The difficulty with this site is that it asks for two kinds of chemistry at once. One part is a strand surface where small greasy side chains sit among charged ones, and the other is a helix rich in lysine and arginine. A binder needs nonpolar surface for the first and negative or hydrogen-bonding groups for the second, without burying a charge that has no partner.

The target is RaiA, a ribosome-associated translation inhibitor from the Bacteroidota/Chlorobiota group; the sequence may be one domain of it. All structures and binding effects described here are computed predictions, and none has been measured.

Target sequence: MDVHISTRKCRLTEEEHELFVKAAEQLTRFHDSIHRVDVVALEDAGVKWAEFAVRVQGHTVVAREHGPDHVKALNDAKEKVVRQLQKIKQKQQAGIQ

Starting binder, an 84-residue minibinder: NLNFYYAYNYKAALEKIGPYGYVSLLQDAANEFDDEGLISDELYDEFMDALNSFMDAVQNGEDTGEAMKKVLEAAEKLKEALAQ

The predicted pose of the binder on its target:
Amino acid sequence: MDVHISTRKCRLTEEEHELFVKAAEQLTRFHDSIHRVDVVALEDAGVKWAEFAVRVQGHTVVAREHGPDHVKALNDAKEKVVRQLQKIKQKQQAGIQ
Amino acid sequence: NLNFYYAYNYKAALEKIGPYGYVSLLQDAANEFDDEGLISDELYDEFMDALNSFMDAVQNGEDTGEAMKKVLEAAEKLKEALAQ
Repeated sequence: MDVHISTRKCRLTEEEHELFVKAAEQLTRFHDSIHRVDVVALEDAGVKWAEFAVRVQGHTVVAREHGPDHVKALNDAKEKVVRQLQKIKQKQQAGIQ
Repeated sequence: NLNFYYAYNYKAALEKIGPYGYVSLLQDAANEFDDEGLISDELYDEFMDALNSFMDAVQNGEDTGEAMKKVLEAAEKLKEALAQ
């Protein structure tokens, strides 16, 4: 699983970057076929955002959230990703054939 | 709800919120409709597949024109289903 962290129009502290990496790595707890996780920290018009793009077999899950800081935005965006990963896993386990 | 507006006005939406924002808004709408039982699994999957193809093209730096056409076609099917 490849993890890619990037920034646009903002900077992450070393501690924040480690939290972004950790959040991306924890996604394997919710689905076992994740190929790549891209996480972007950005700031636009004073609003801080975190964006996920998760490549899982046959799917790409995208989520974004904002917050008072990038860590809050990260955690809220991760919750959206986790929900969608669980939905994909449930549909795959149901064996819709 | 403005989610179908963003599908039809995709050039403006992409300029304002970028490709991640665009896809995220449309995925959120499809998930809400699916959670409420308003669309079939088949329509949900078709729409989500179109969004996945669009995001793949963006991430690979490829032309998005064909993928966008599929998004618009799937969005129209969702709109028709929801009008019933």

On the target, the strands contribute Trp49, Glu51, Ala53, Arg55 and His59 to Arg64, while the helix contributes Lys80, Arg83, Gln84, Lys87, Ile88 and Lys91. The starting binder has no reliably predicted placement on this surface, so its contacts can't be read. It is the first current lead.

**Mutant 1: Q27R**

The mutation replaces the binder's Gln27, on helix 3, with arginine. What Gln27 touches at this stage is unknown. The mutant scores below the current lead, which stays. The new pose is no more trustworthy, so the contacts don't explain the loss. One plausible factor is that an added positive charge suits a site this rich in lysine and arginine poorly.

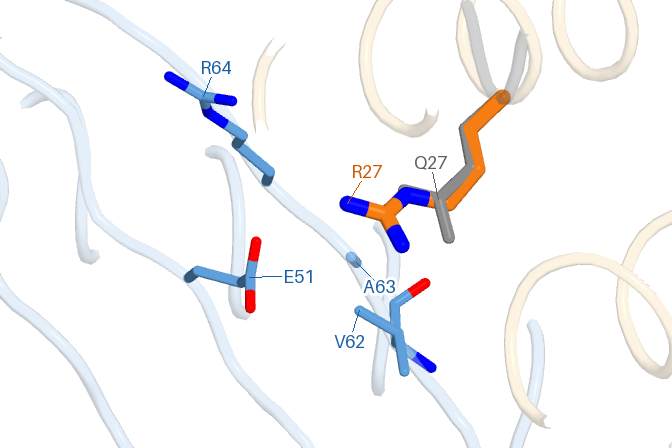
Q27R, with the old binder laid onto the new pose, near target residues Glu51, Val62, Ala63 and Arg64; the old side chain is gray, the new one orange and the target's residues blue. Here and below, any dashes link polar atoms that lie close in one sampled model; some don't hold up in repeat predictions, and the text doesn't count them.

**Mutant 2: D34E**

Asp34, also on binder helix 3, becomes glutamate, which keeps the charge and adds length. Its starting contacts are again unreadable. There is a predicted loss, and the current lead is unchanged. With no dependable pose for either version, the contacts offer no reason; charge alone can't be it, since both residues are acidic.

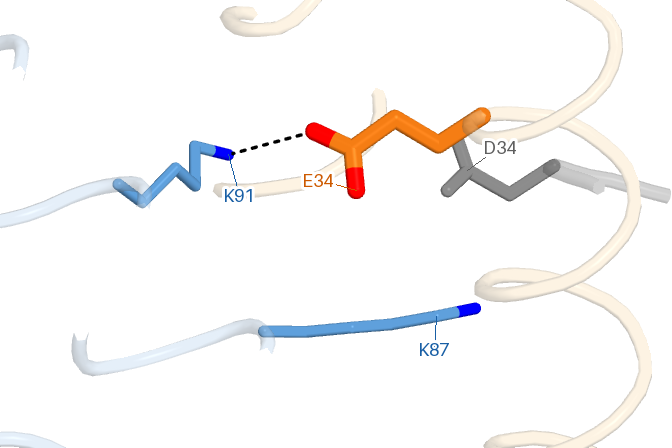
D34E, with target residues Lys87 and Lys91.

**Mutant 3: G21I and D56E**

Two mutations arrive together: Gly21 on binder helix 3 becomes isoleucine, and Asp56 on helix 4 becomes glutamate. Neither old residue has a contact that can be trusted. The pair is inferior by the score, so the current lead holds. The model still can't place the binder with confidence, and nothing here separates the two mutations or explains the result.

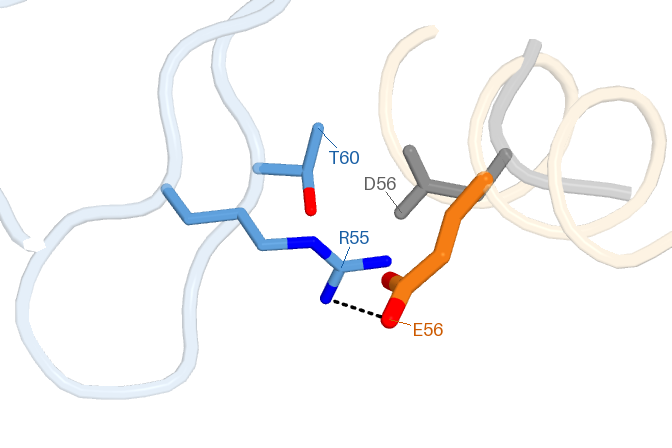
D56E, with the old binder laid onto the new pose, near target residues Arg55 and Thr60.

**Mutant 4: D28N and N52D**

Asp28 on binder helix 3 becomes asparagine, while Asn52 on helix 4 becomes aspartate. The old contacts of both are unknown. This mutant scores above the current lead and replaces it. Its contacts are now readable: the binder's Asp52 hydrogen-bonds to the target's His59 and to the backbone of Thr60, and also lies against His59. Asn28 only grazes Arg83. An acidic, hydrogen-bonding side chain plausibly suits the His59 corner, but the two mutations share the credit.

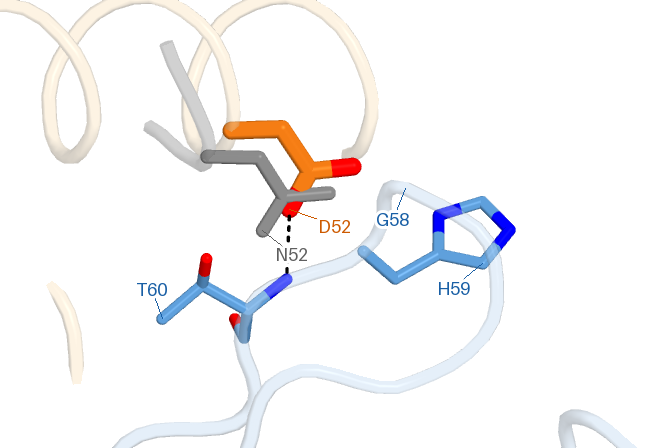
N52D, with target residues Gly58, His59 and Thr60.

**Mutant 5: N31D and D41P**

In the current lead, the binder's Asn31 hydrogen-bonds to the target's Gln84 and rests against Lys87, and Asp41 forms a salt bridge with Lys91. They become aspartate and proline. Predicted binding is far weaker, and the current lead stays. Neither new residue has a dependable contact. Proline fits poorly within most helices and can't replace the lost charge, so D41P is a reasonable suspect, though the pair doesn't isolate it.

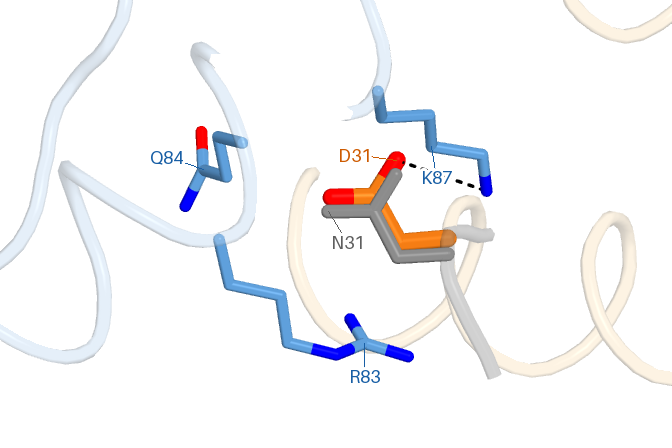
N31D, with target residues Arg83, Gln84 and Lys87.

**Mutant 6: Y20A**

Tyr20, on binder helix 3, covers the target's Glu51 and Val62. Alanine removes the whole aromatic ring. The modelled interaction gets weaker, and the mutation isn't carried forward. The confident placement disappears too. As this is a single mutation, the likely reason is simple: alanine is too small to supply the surface that tyrosine offers.

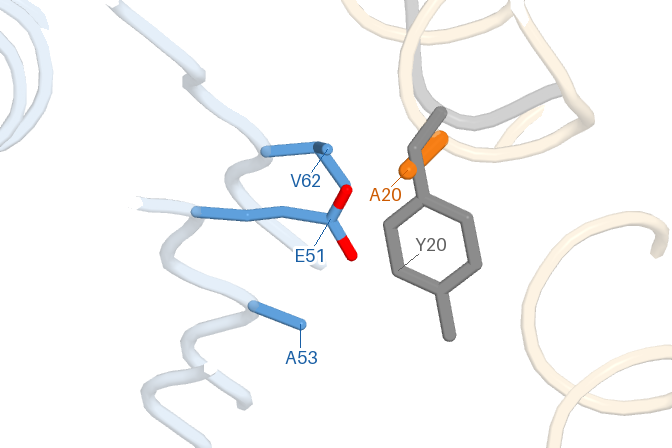
Y20A, with target residues Glu51, Ala53 and Val62.

**Mutant 7: I17A and Y20L**

Tyr20 is tried again, now as leucine, alongside Ile17 on binder helix 2 becoming alanine. Ile17 makes only slight contact with the target's Arg64; Tyr20 still covers Glu51 and Val62. The result is a predicted loss, so the current lead remains. No trustworthy contacts survive. Leucine is greasy but lacks the aromatic ring and hydroxyl, which may matter here, although I17A could contribute.

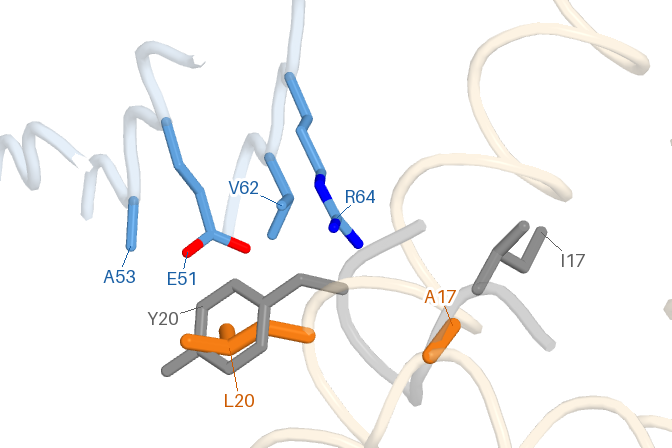
Y20L and I17A, with target residues Glu51, Ala53, Val62 and Arg64.

**Mutant 8: N31A and D52E**

Asn31, bonded to the target's Gln84 and resting on Lys87, becomes alanine. Asp52, bonded to His59 and the Thr60 backbone, becomes glutamate. The score is about level, and the current lead is kept. Ala31 still touches Lys87, while Glu52 lies against His59 and Thr60 and hydrogen-bonds to Thr60. Elsewhere, the binder's Asn28 and the backbone of Gln27 pick up hydrogen bonds to Gln84. These new contacts may offset the lost ones.

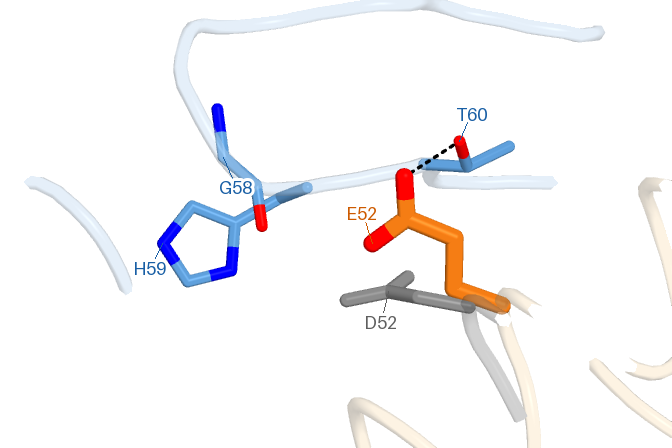
D52E, with target residues Gly58, His59 and Thr60.

**Mutant 9: S24A and Q59E**

Ser24, on binder helix 3, sits against the target's Val62 and Ala63. Gln59, on helix 4, has light contact with Ala53, Arg55 and Thr60. They become alanine and glutamate. This mutant scores far above the current lead and takes its place. Ala24 keeps its neighbors and reaches Arg64, while Glu59 gains a salt bridge with Arg55. Tyr20 now touches Ala53 instead of Glu51, and two minor contacts, from Tyr44 to Lys87 and Met55 to Val62, are lost. Opposite charges at Arg55 and a nonpolar residue beside Val62 both make sense, but their shares can't be separated.

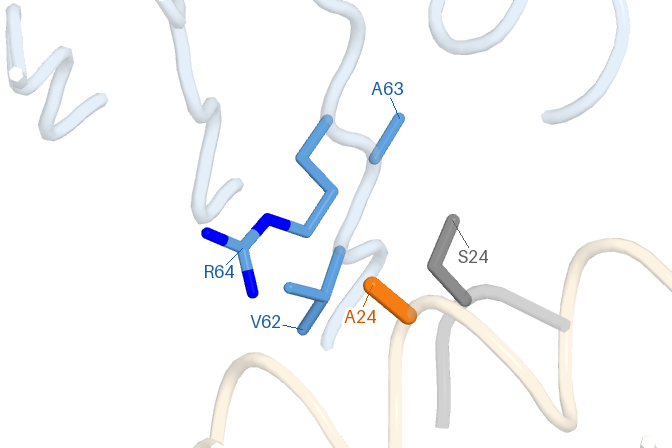
S24A, with target residues Val62, Ala63 and Arg64.

**Mutant 10: Y20R and Y44H**

Tyr20 now lies on the target's Ala53 and Val62, and Tyr44, on binder helix 4, lies against Lys91. They become arginine and histidine. The pair is inferior by the score, and the current lead stands. Arg20 forms a salt bridge with the target's Asp38 and touches Glu51 and Ala53, and His44 hydrogen-bonds to Lys91. The binder's Asp45 takes over the salt bridge to Lys91 that Asp41 had made, and Asn31 now touches Gln84. The new polar contacts evidently don't compensate, perhaps because arginine gives up the aromatic cover over Val62.

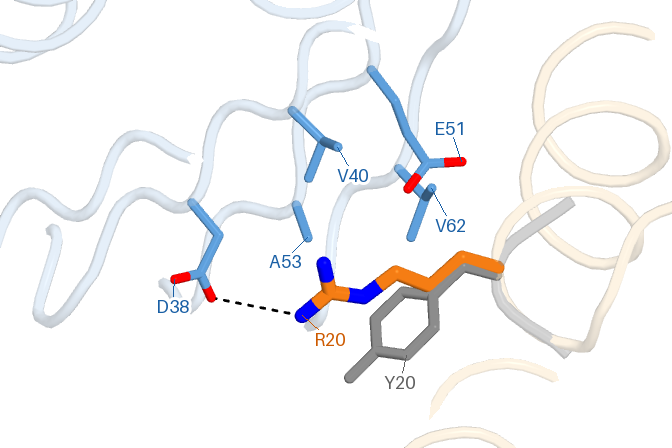
Y20R, with target residues Asp38, Val40, Glu51, Ala53 and Val62.

**Mutant 11: Q27R and D34A**

With readable contacts, the binder's Gln27 is seen to hydrogen-bond to the backbone of the target's Thr60 and Val62, and Asp34 to form a salt bridge with Lys87. They become arginine and alanine. Predicted binding is much weaker, so the current lead stays. Neither new residue has a reliable contact. Losing a negative charge opposite Lys87 and adding a positive one nearby both run against the site's charge, though the pair hides which matters more.

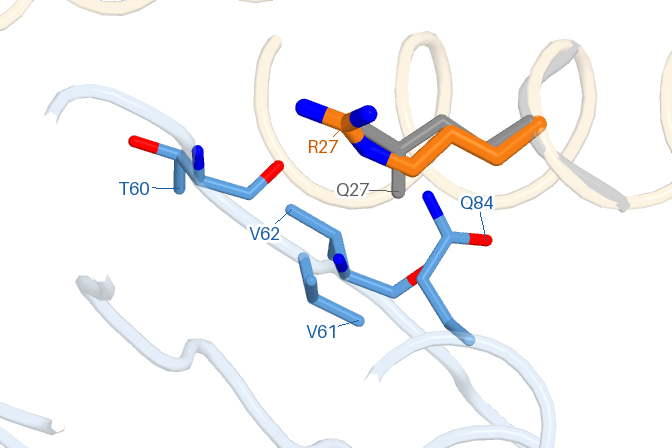
Q27R, with the variant laid onto the earlier design's pose, near target residues Thr60, Val61, Val62 and Gln84.

**Mutant 12: G21F**

Gly21, on binder helix 3, has no side chain and makes only faint contact with the target's Glu51 and Arg64. Phenylalanine goes in alone. It brings a predicted gain and becomes the current lead. Phe21 lies against Trp49 and Arg64; Asp45 gains a salt bridge with Lys91, while Ala24 loses its touch on Arg64. The likely reason is that an aromatic ring fills space beside Trp49 that glycine leaves empty.

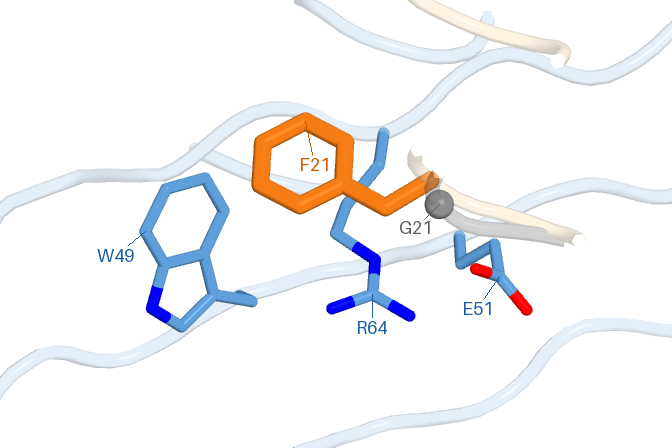
G21F, with target residues Trp49, Glu51 and Arg64.

**Mutant 13: Q27N and D35N**

Gln27 still bonds to the backbone of the target's Thr60 and Val62, and Asp35, on the same binder helix, forms a salt bridge with Lys87. Both become asparagine. The mutant scores far below the current lead, which is retained. The reliable pose is gone. Asparagine is shorter than glutamine and may not reach that backbone, while D35N removes a useful charge; either could be responsible.

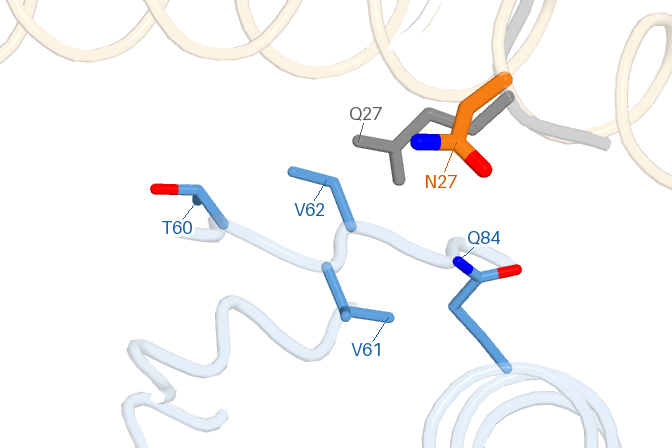
Q27N, with the variant laid onto the earlier design's pose, near target residues Thr60, Val61, Val62 and Gln84.

**Mutant 14: A24L**

Ala24 sits against the target's Val62 and Ala63. Leucine is also nonpolar, but larger. By the score this single mutation is far inferior, and the current lead stays. No dependable contact remains. Since greasiness is preserved, size is the likely problem: there may be no room for the longer side chain.

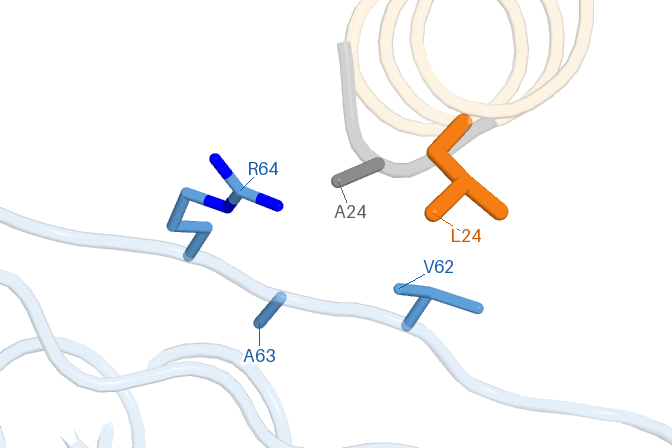
A24L, with the variant laid onto the earlier design's pose, near target residues Val62, Ala63 and Arg64.

**Mutant 15: E59H**

Glu59 lies along the target's Arg55 and forms a salt bridge with it. Histidine replaces it, alone. The modelled interaction becomes far weaker, and the mutation is dropped. The confident placement goes with it. Histidine can't offer the negative charge that Arg55 pairs with, which is the probable reason.

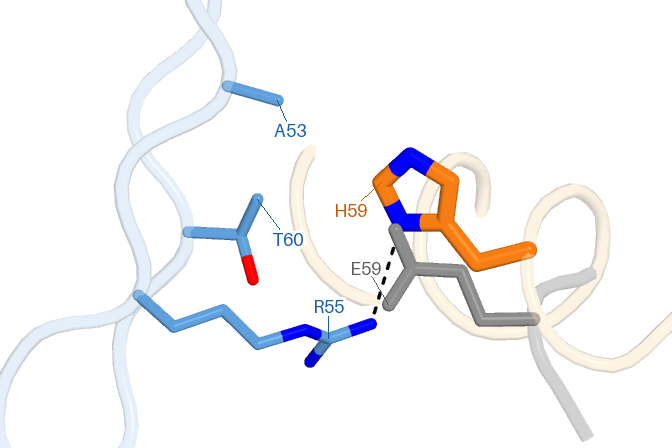
E59H, with target residues Ala53, Arg55 and Thr60.

**Mutant 16: A24T and D52S**

Ala24 keeps its place against the target's Val62 and Ala63, and Asp52 its hydrogen bonds to His59 and the Thr60 backbone. They become threonine and serine. There is a large predicted loss, and the current lead is unchanged. Neither new residue has a trusted contact. Threonine is bulkier and more polar than alanine, and serine lacks aspartate's charge, but the pair doesn't divide the blame.

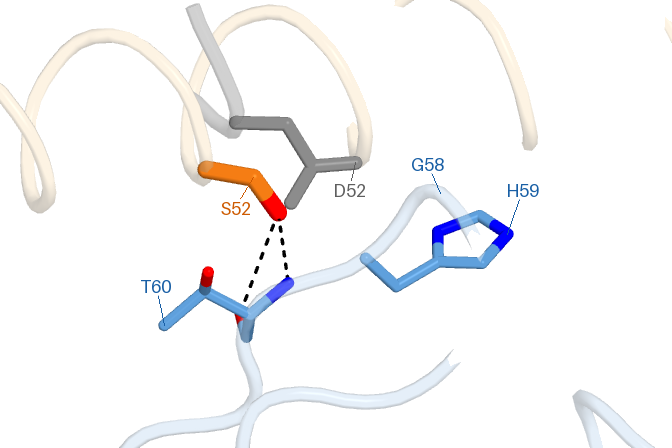
D52S, with target residues Gly58, His59 and Thr60.

**Mutant 17: D45W**

Asp45, on binder helix 4, holds a salt bridge with the target's Lys91. Tryptophan gives up that charge for a large aromatic surface. The mutant is superior by the score and becomes the current lead. Trp45 lies against His59, Lys87, Ile88 and Lys91, and Tyr44 shifts its contact from Lys91 to Lys87. The broad nonpolar surface probably outweighs the single lost salt bridge.

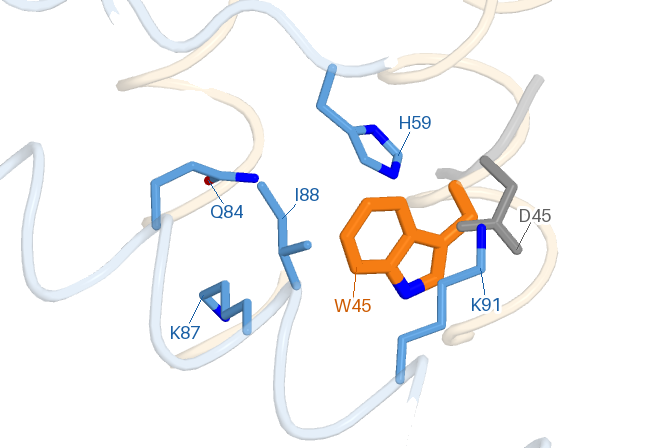
D45W, with target residues His59, Gln84, Lys87, Ile88 and Lys91.

**Mutant 18: Y20L and Q27R**

Tyr20 covers the target's Ala53 and Val62, and Gln27 bonds to the backbone of Thr60 and Val62. They become leucine and arginine. Predicted binding is far weaker, and the current lead remains. The model loses its confident placement. Leucine lacks tyrosine's aromatic ring, and arginine brings an unhelpful charge, so both may contribute.

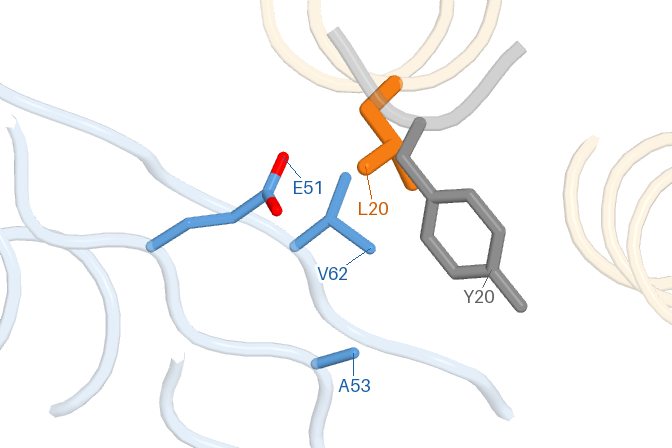
Y20L, with target residues Glu51, Ala53 and Val62.

**The best design and what the site wants**

The best design overall is the D45W mutant, which also carries D28N, N52D, S24A, Q59E and G21F. It scores far above the starting binder, and its interface is confidently predicted.

Final binder: NLNFYYAYNYKAALEKIGPYFYVALLQNAANEFDDEGLISDELYWEFMDALDSFMDAVENGEDTGEAMKKVLEAAEKLKEALAQ

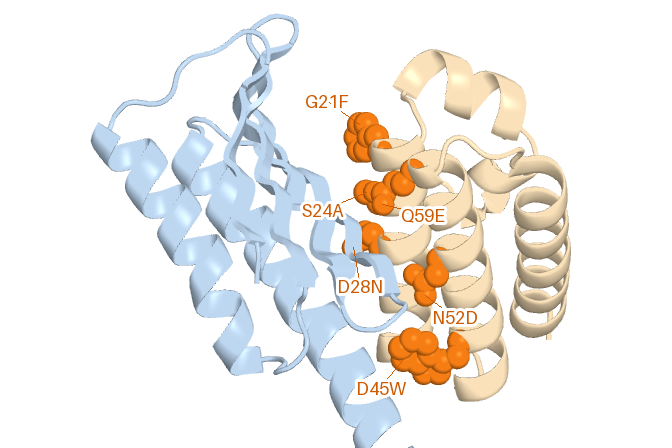
The whole final complex, with the target pale blue, the binder pale orange and the side chains that differ from the start shown as orange spheres.

Against the target's strands, the predictions favor aromatic residues at binder positions 20 and 21 and a small nonpolar one at 24. Tyr20 loses to alanine on its own, and to leucine and arginine in pairs. Phe21 gains on its own beside Trp49, and Ala24 clearly should not grow to leucine. Gln27 is best left alone: arginine loses even as a single mutation, and asparagine fails alongside D35N.

Arg55 wants a negative partner, and Glu59 supplies it, with histidine a poor substitute. Near His59 and Thr60, an acidic residue at 52 looks favorable; glutamate appears tolerable there, though it was tested only with N31A.

Against the basic helix, Asp34 and Asp35 pair with Lys87, and Asp35 also with Arg83. Keeping them acidic looks sensible, although their charge-removing mutations were never tested alone. Trp45 shows that a broad aromatic can be worth more than one more salt bridge. What to avoid is extra positive charge at position 27, bulk at 24 and the loss of the ring at 20.